Engineer: The target is integrase, with this sequence: MSNISKHYATNKALPEHKRNQVIQSWYEPALRTLSKILAVKEANLRKINRDIKNAAVSRDEFIDALLTDHRTLRHDHASEIITSLYRAGKIRFLGRFIQMNEQGGEV

The starting minibinder is: SSPLLRFLRKLRKAVLKKLIKAEKSEAKHLKREEELQAAEPSKSVDAALEKIGEKPPHDLEMMAGYTNMILAIMAAEKAVERVLTGEPGAS

Predicted complex (target, then binder):
């Protein structure tokens, strides 16, 4: 049994293994948030007949959306989740901007 | 058509040119960064990567801004067109 979800806001006090489990539990919710804000960018590009592969969000936009969708998250935890998603191959960076990897949370 | 509508269309085309320029600039920076990251490490490669990192990611911010401007101009064109046609919903 694990108290990981109860500690996600203060996970730095946890052993590293449990901290990683808390962060990984956020992957699916975070990727849903990212997909939602990317879809807005894609829709806008479609309206003006531009390549939707150019749809991207800034790191700040992703953080703000995560904090809006998940009121219990703090900025530093959202930043850790984004870094973990990158290391897990779920997202890619284009400079300061972010896109879903082509497999989009498939793995 | 009306002088206002012609102006809005000209403005939209001008903003689209800026958007395309920003898209090309961003693609060039990304391609260059990818080439340098794949290159053998050296002092000159590290310096070039630092310079690219100093380039503002403003191309993507400008692209987003120009996209929003084009959408707003298109909405204005539609509103003017409704007024010019005398549509009941325009009056």
């Amino acid at each position: 049994m694990s108290n990981i979800s109860k500690h996600y806001a203060t996970n730095k006090a946890l052993p590293e293994h449990k901290r990683n489990q808390v962060i990984q539990s956020w992957y699916e919710p975070a990727l849903r948030t990212l997909s939602k804000i990317l879809a807005v960018k894609e829709a806008n590009l479609r309206k003006i007949n531009r390549d939707i592969k150019n749809a991207a969000v800034s790191r700040d936009e992703f953080i703000d959306a995560l904090l809006t969708d998940h009121r219990t998250l703090r900025h530093d935890h959202a930043s850790e989740i984004i870094t973990s998603l990158y290391r897990a191959g779920k997202i890619r960076f284009l400079g300061r901007f972010i896109q879903m990897n082509e497999q989009g949370g498939e793995v | 058509s009306s002088p206002l509508l012609r102006f809005l269309r000209k403005l939209r085309k001008a903003v689209l040119k800026k958007l395309i320029k920003a898209e090309k600039s961003e693609a060039k920076h990304l391609k260059r960064e990818e080439e340098l990251q794949a290159a053998e490490p050296s002092k000159s490669v590290d310096a070039a990567l630092e310079k690219i990192g100093e380039k503002p990611p403003h191309d993507l911010e400008m692209m987003a801004g120009y996209t929003n401007m084009i959408l707003a101009i298109m909405a204005a064109e539609k509103a003017v067109e409704r007024v010019l046609t005398g549509e009941p919903g325009a009056s």

Analyst: The structures and binding outcomes here are all predictions, with no experimental measurements behind them.

Engineer: Binder T67, on helix 2, rests against target I48. If T67K went into the binder, would the complex be more or less stable?

Analyst: Much less stable, by prediction, so the starting design remains the current lead. The mutant has no reliable bound pose. A long, charged lysine probably suits the hydrophobic I48 far less than a compact threonine does.

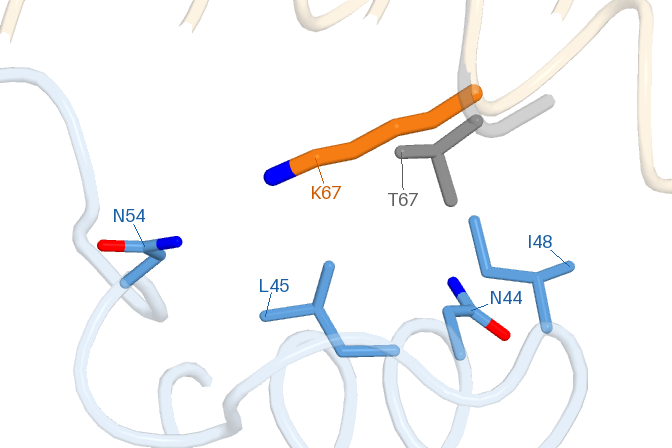
T67K laid onto the earlier design's pose, with the old side chain gray, the new one orange, and target N44, L45, I48 and N54 blue. Here and below, any dashes link polar atoms that lie close in one sampled model; some don't hold up in repeat predictions, and the text doesn't count them.

Engineer: Binder L19, on helix 1, lies against target R50, while E61, on helix 2, forms a salt bridge with target R96 and touches F97. Is the mutant with L19N and E61I a weaker or stronger partner?

Analyst: Weaker, the prediction suggests, and neither substitution is kept. Its placement is uncertain. Losing leucine's nonpolar surface or glutamate's charge could each hurt, and this pair cannot separate the two.

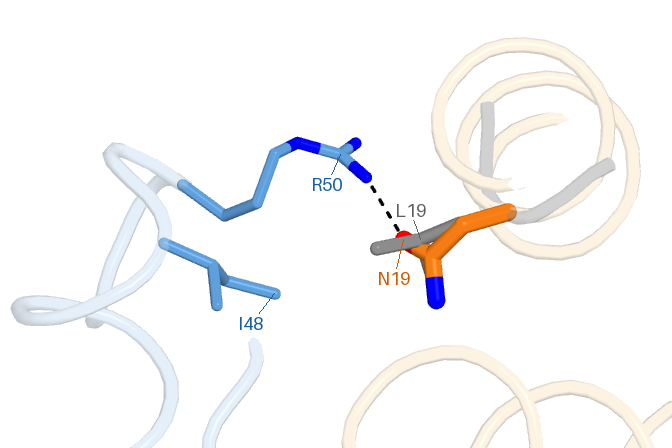
L19N with target I48 and R50.

Engineer: On helix 1, binder E23 makes a salt bridge with target R50, and on helix 2, P57 grazes target R96. Do E23Y and P57W together make a better binder?

Analyst: No, a far worse one is predicted, so the lead stands. No dependable pose emerges. Tyrosine cannot replace the charge pairing, and tryptophan may crowd the target's R96 loop, but either could be responsible.

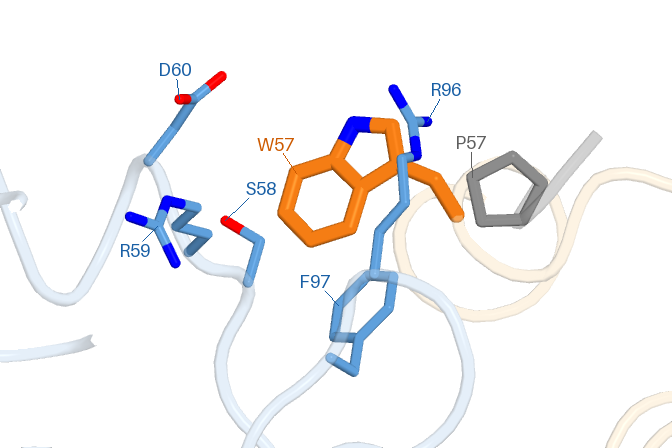
P57W laid onto the earlier design's pose, with target S58, R59, D60, R96 and F97.

Engineer: E61L alone replaces the binder glutamate that meets target R96 and F97. What is the expected affinity change?

Analyst: A predicted decrease, so E61 stays. The new contacts are unclear. Leucine might suit F97, but it cannot pair with R96, and the same lost charge may have contributed in the mutant containing E61I.

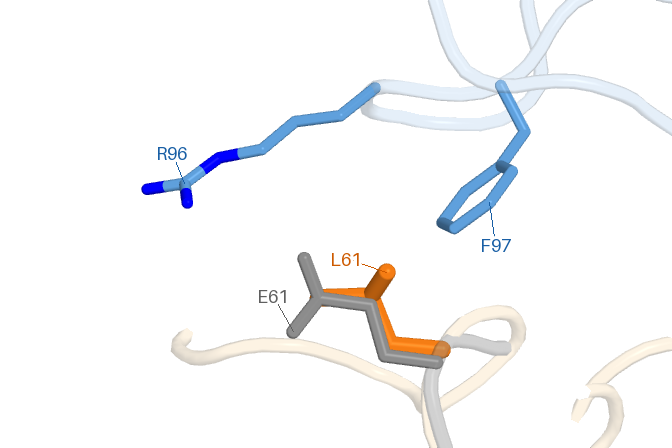
E61L with target R96 and F97.

Engineer: Binder E26, on helix 1, only brushes target L94, as P57 does target R96. Do E26F and P57T together weaken the interaction?

Analyst: No, the modelled interaction tightens, and this mutant becomes the current lead. F26 settles against target N54 and L94, while T57 hydrogen-bonds to the backbone of target L94 and touches F97. Both the added nonpolar contact and threonine's hydroxyl, which proline lacks, could help, so neither substitution gets sole credit.

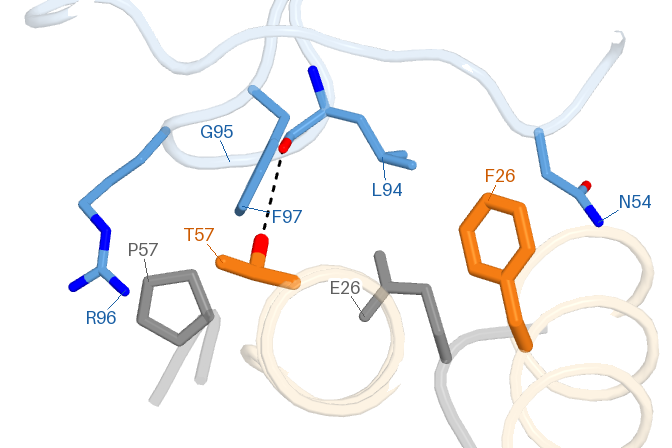
P57T and E26F with target N54, L94, G95, R96 and F97.

Engineer: Binder L71, on helix 2, nestles against N44, K47 and I48 of a target helix. With L71Y, would the complex be more or less stable?

Analyst: Far less stable in the prediction, and the lead is unchanged. The mutant cannot be placed with confidence. Tyrosine's rigid ring and hydroxyl may fit poorly where a branched aliphatic side chain sits.

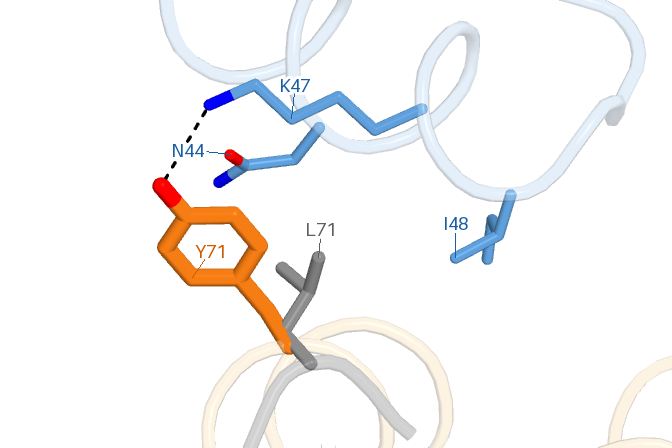
L71Y with target N44, K47 and I48.

Engineer: Binder L16, on helix 1, leans on target R50. Is the L16M mutant a weaker or stronger partner?

Analyst: Apparently neither, as computed, so L16 stays. Methionine also lies against R50, and presumably offers a similar nonpolar surface to the arginine's aliphatic stem.

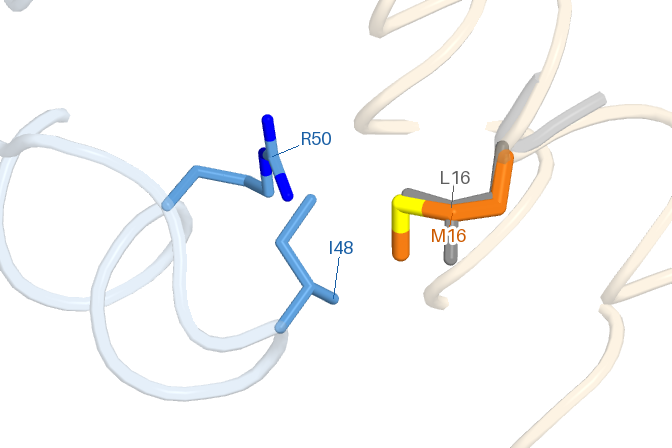
L16M with target I48 and R50.

Engineer: Further along helix 1, binder L30 contacts L94 on a target strand. Does L30V make this a better binder?

Analyst: No, a worse one by prediction, and it is dropped. V30 has no lasting contact with the target. Valine is probably too short to reach L94 in this lead, and its beta branching is also less favorable in a helix.

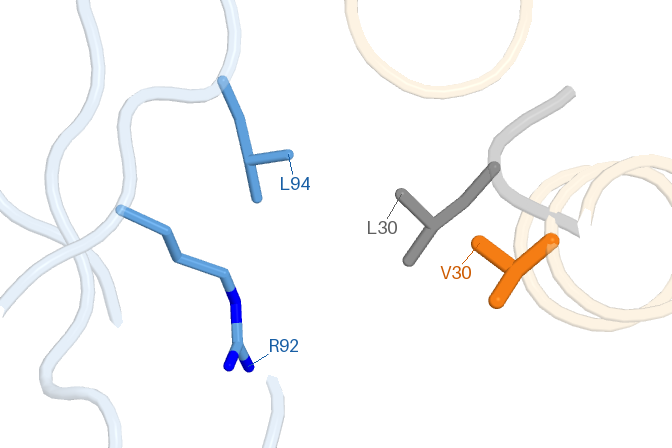
L30V with target R92 and L94.

Engineer: L71E puts a glutamate in place of the binder leucine that touches target N44, K47 and I48. What is the expected affinity change?

Analyst: A large computed decrease, so L71 remains. No trustworthy pose comes out. Although target K47 might offer a charge partner, placing a carboxylate against I48 and giving up leucine's fit likely costs much more.

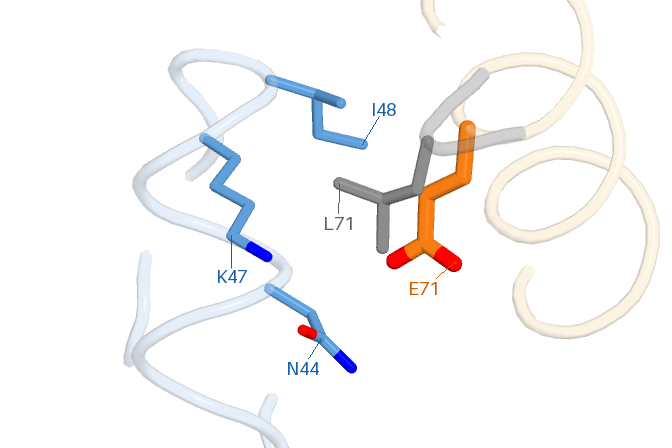
L71E with target N44, K47 and I48.

Engineer: Does L71A, at that same binder contact with target N44, K47 and I48, weaken the interaction?

Analyst: Yes, it is predicted to weaken it greatly, and the lead holds. The bound arrangement is again unresolved. With aromatic, charged and small replacements all faring badly, the site seems to need both leucine's shape and its hydrophobicity.

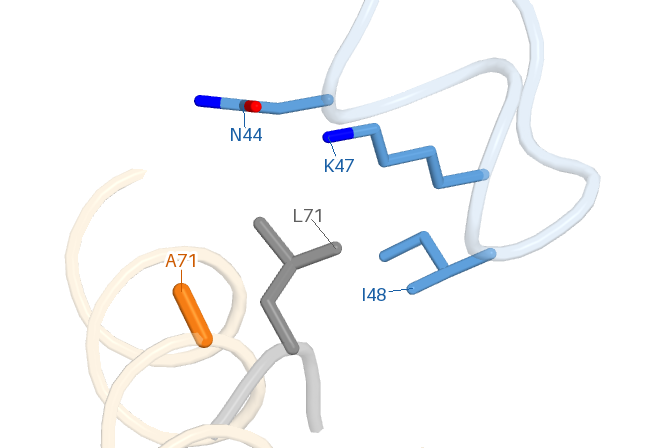
L71A with target N44, K47 and I48.

Engineer: In the current lead, F26 sits against target N54 and L94. If F26V went in, would the complex be more or less stable?

Analyst: More stable, as modelled, making this the current lead. V26 itself keeps no steady target contact. Elsewhere, binder G53 gains a backbone-to-backbone hydrogen bond with target G95, and T57 now rests on target R96 and hydrogen-bonds to its backbone. Removing the ring may let the binder settle more favorably against that loop.

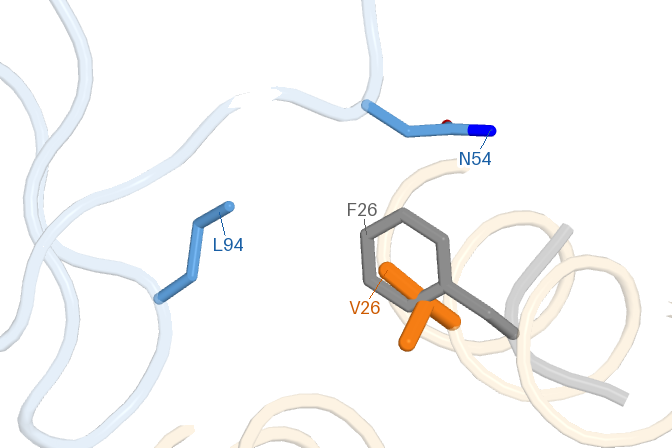
F26V with target N54 and L94.

Engineer: Binder M74, on helix 2, makes glancing contact with target K47 and I48. Is the M74D mutant a weaker or stronger partner?

Analyst: Neither, the prediction suggests, so M74 is retained. D74 just skims I48. The position probably lies at the rim of the interface, where a charge can stay in water.

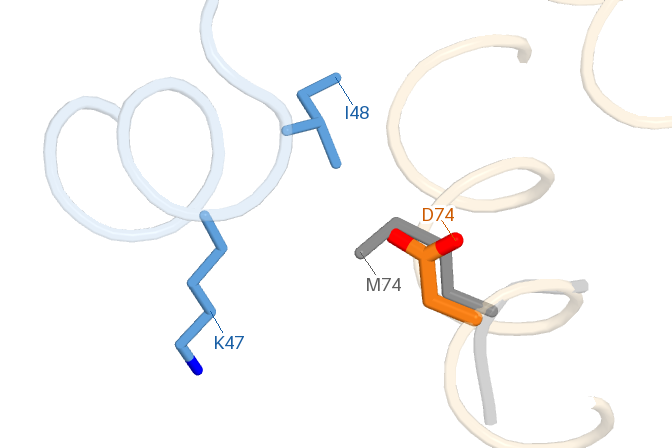
M74D with target K47 and I48.

Engineer: Binder L16 touches target R50, and in this lead E61 lies against target F97. Do L16V and E61D together make a better binder?

Analyst: No, a far worse one is predicted, and both are set aside. V16 loses steady contact with R50, while D61 still meets F97. The lost contact is a plausible cause, but both new residues are shorter and less helix-friendly, so the blame cannot be assigned to one.

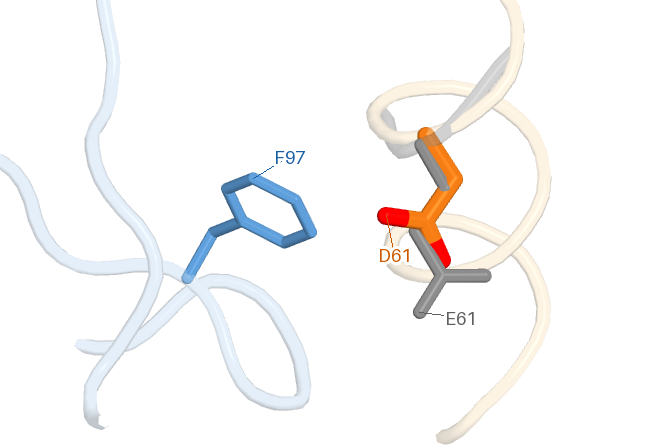
E61D with target F97.

Engineer: Back at binder M74, with its light touch on target K47 and I48, what is the expected affinity change for M74Q?

Analyst: None to speak of is predicted, and the lead stays. Q74 brushes the same residues. Together with the aspartate result, that suggests this side chain contributes little.

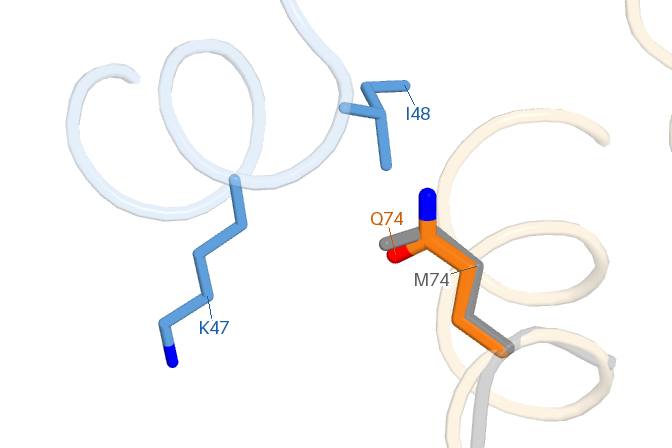
M74Q with target K47 and I48.

Engineer: Binder T57 rests on target R96 and hydrogen-bonds to its backbone. Does T57H weaken the interaction?

Analyst: Yes, the modelled interaction weakens sharply, so T57 stays. Yet H57 touches target G95, R96 and F97, keeps the backbone hydrogen bond and adds another to R96. Meanwhile, the bond between binder G53 and target G95 disappears. The larger ring may disturb the fit against the loop, though the contacts alone do not explain so large a drop.

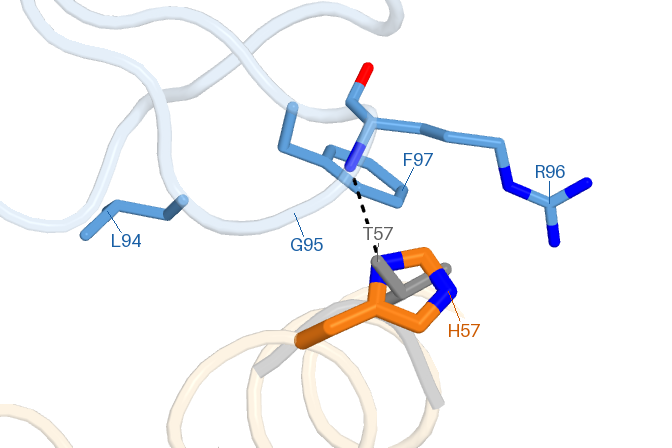
T57H with target L94, G95, R96 and F97.

Engineer: Binder P56, early in helix 2, sits against target L94. With P56V, would the complex be more or less stable?

Analyst: More stable, by prediction, and this mutant becomes the current lead. V56 still meets L94, while binder L30 loses its contact there and the hydrogen bond from binder G53 to target G95 is lost. Valine may fit L94 better or relieve proline's backbone constraint, but the contacts offer no clear reason for the gain.

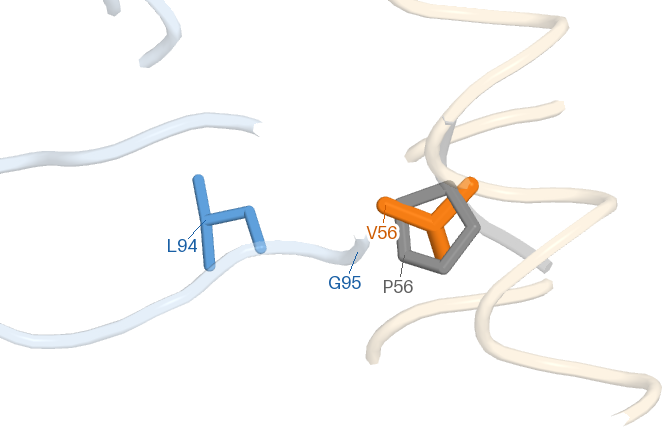
P56V with target L94 and G95.

Engineer: Binder E33, on helix 1, has no persistent contact with the target. Is the E33L mutant a weaker or stronger partner?

Analyst: Apparently neither, in the prediction, so it is not carried forward. L33 also stays clear of the target. Binder L30 regains its contact with target L94, which suggests that this contact matters little in the present lead.

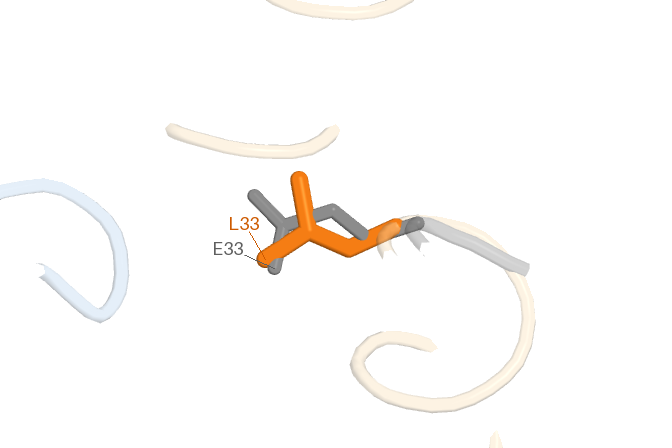
E33L, with no target residue close enough to be drawn.

Engineer: Binder L60, on helix 2, lies across target L94 and F97. Does L60Y make this a better binder?

Analyst: No, it is predicted to be about the same, so L60 stays. Y60 keeps both contacts and also reaches target A56. There seems to be room for a ring here, but little to gain from it.

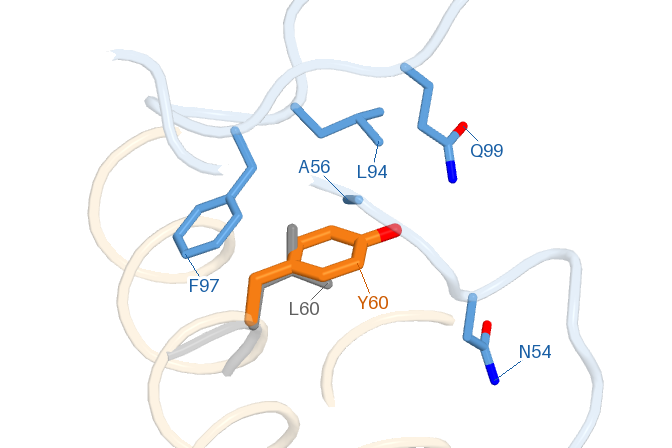
L60Y with target N54, A56, L94, F97 and Q99.

Engineer: Which design ranks best overall?

Analyst: The one carrying E26V, P56V and P57T relative to the start. It is predicted to bind far better than the starting design, with a confidently modelled interface. Its sequence is: SSPLLRFLRKLRKAVLKKLIKAEKSVAKHLKREEELQAAEPSKSVDAALEKIGEKVTHDLEMMAGYTNMILAIMAAEKAVERVLTGEPGAS

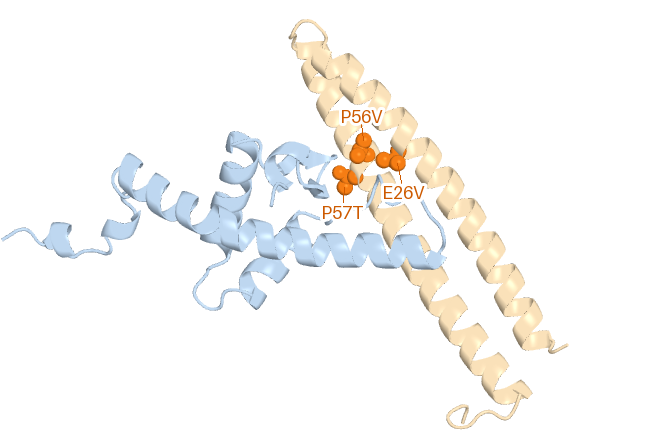
The whole final complex, with the target pale blue, the binder pale orange, and side chains that differ from the start as orange spheres.

Engineer: What does this target want from a binder?

Analyst: The predictions favor a binder that covers three neighboring patches. At the target helix bearing N44, K47 and I48, binder T67, I70 and L71 gather around I48. Leucine is strongly preferred at 71 over tyrosine, glutamate or alanine, and compact threonine at 67 over lysine. Nearby, binder position 74 tolerates polar or acidic replacements.

At the target's R50 loop, binder L19 and I20 supply nonpolar contact to the arginine and E23 supplies its counter-charge, while M63 meets target N54. Binder position 16 accepts leucine or methionine. Mutants containing L16V, L19N or E23Y all rank lower, although each carries a second substitution, so keeping those residues is a precaution.

Along target L94 to F97, the predictions favor valine at binder 56 against L94 and threonine at 57, small and able to hydrogen-bond to the target backbone. Histidine there fares much worse, as does tryptophan when paired with E23Y. Binder 60 takes leucine or tyrosine against target L94 and F97. Glutamate remains the best-supported choice at binder 61, even though in the final design the salt bridge to target R96 comes from binder E54. On helix 1, valine is favored over phenylalanine at 26, and leucine over valine at 30, at least while that leucine reaches target L94.

The predictions argue against adding bulk merely to touch more of the target. At binder positions 26, 57 and 60, a ring reaches more target residues than the smaller side chain finally kept, yet its modelled binding is no better and sometimes far worse.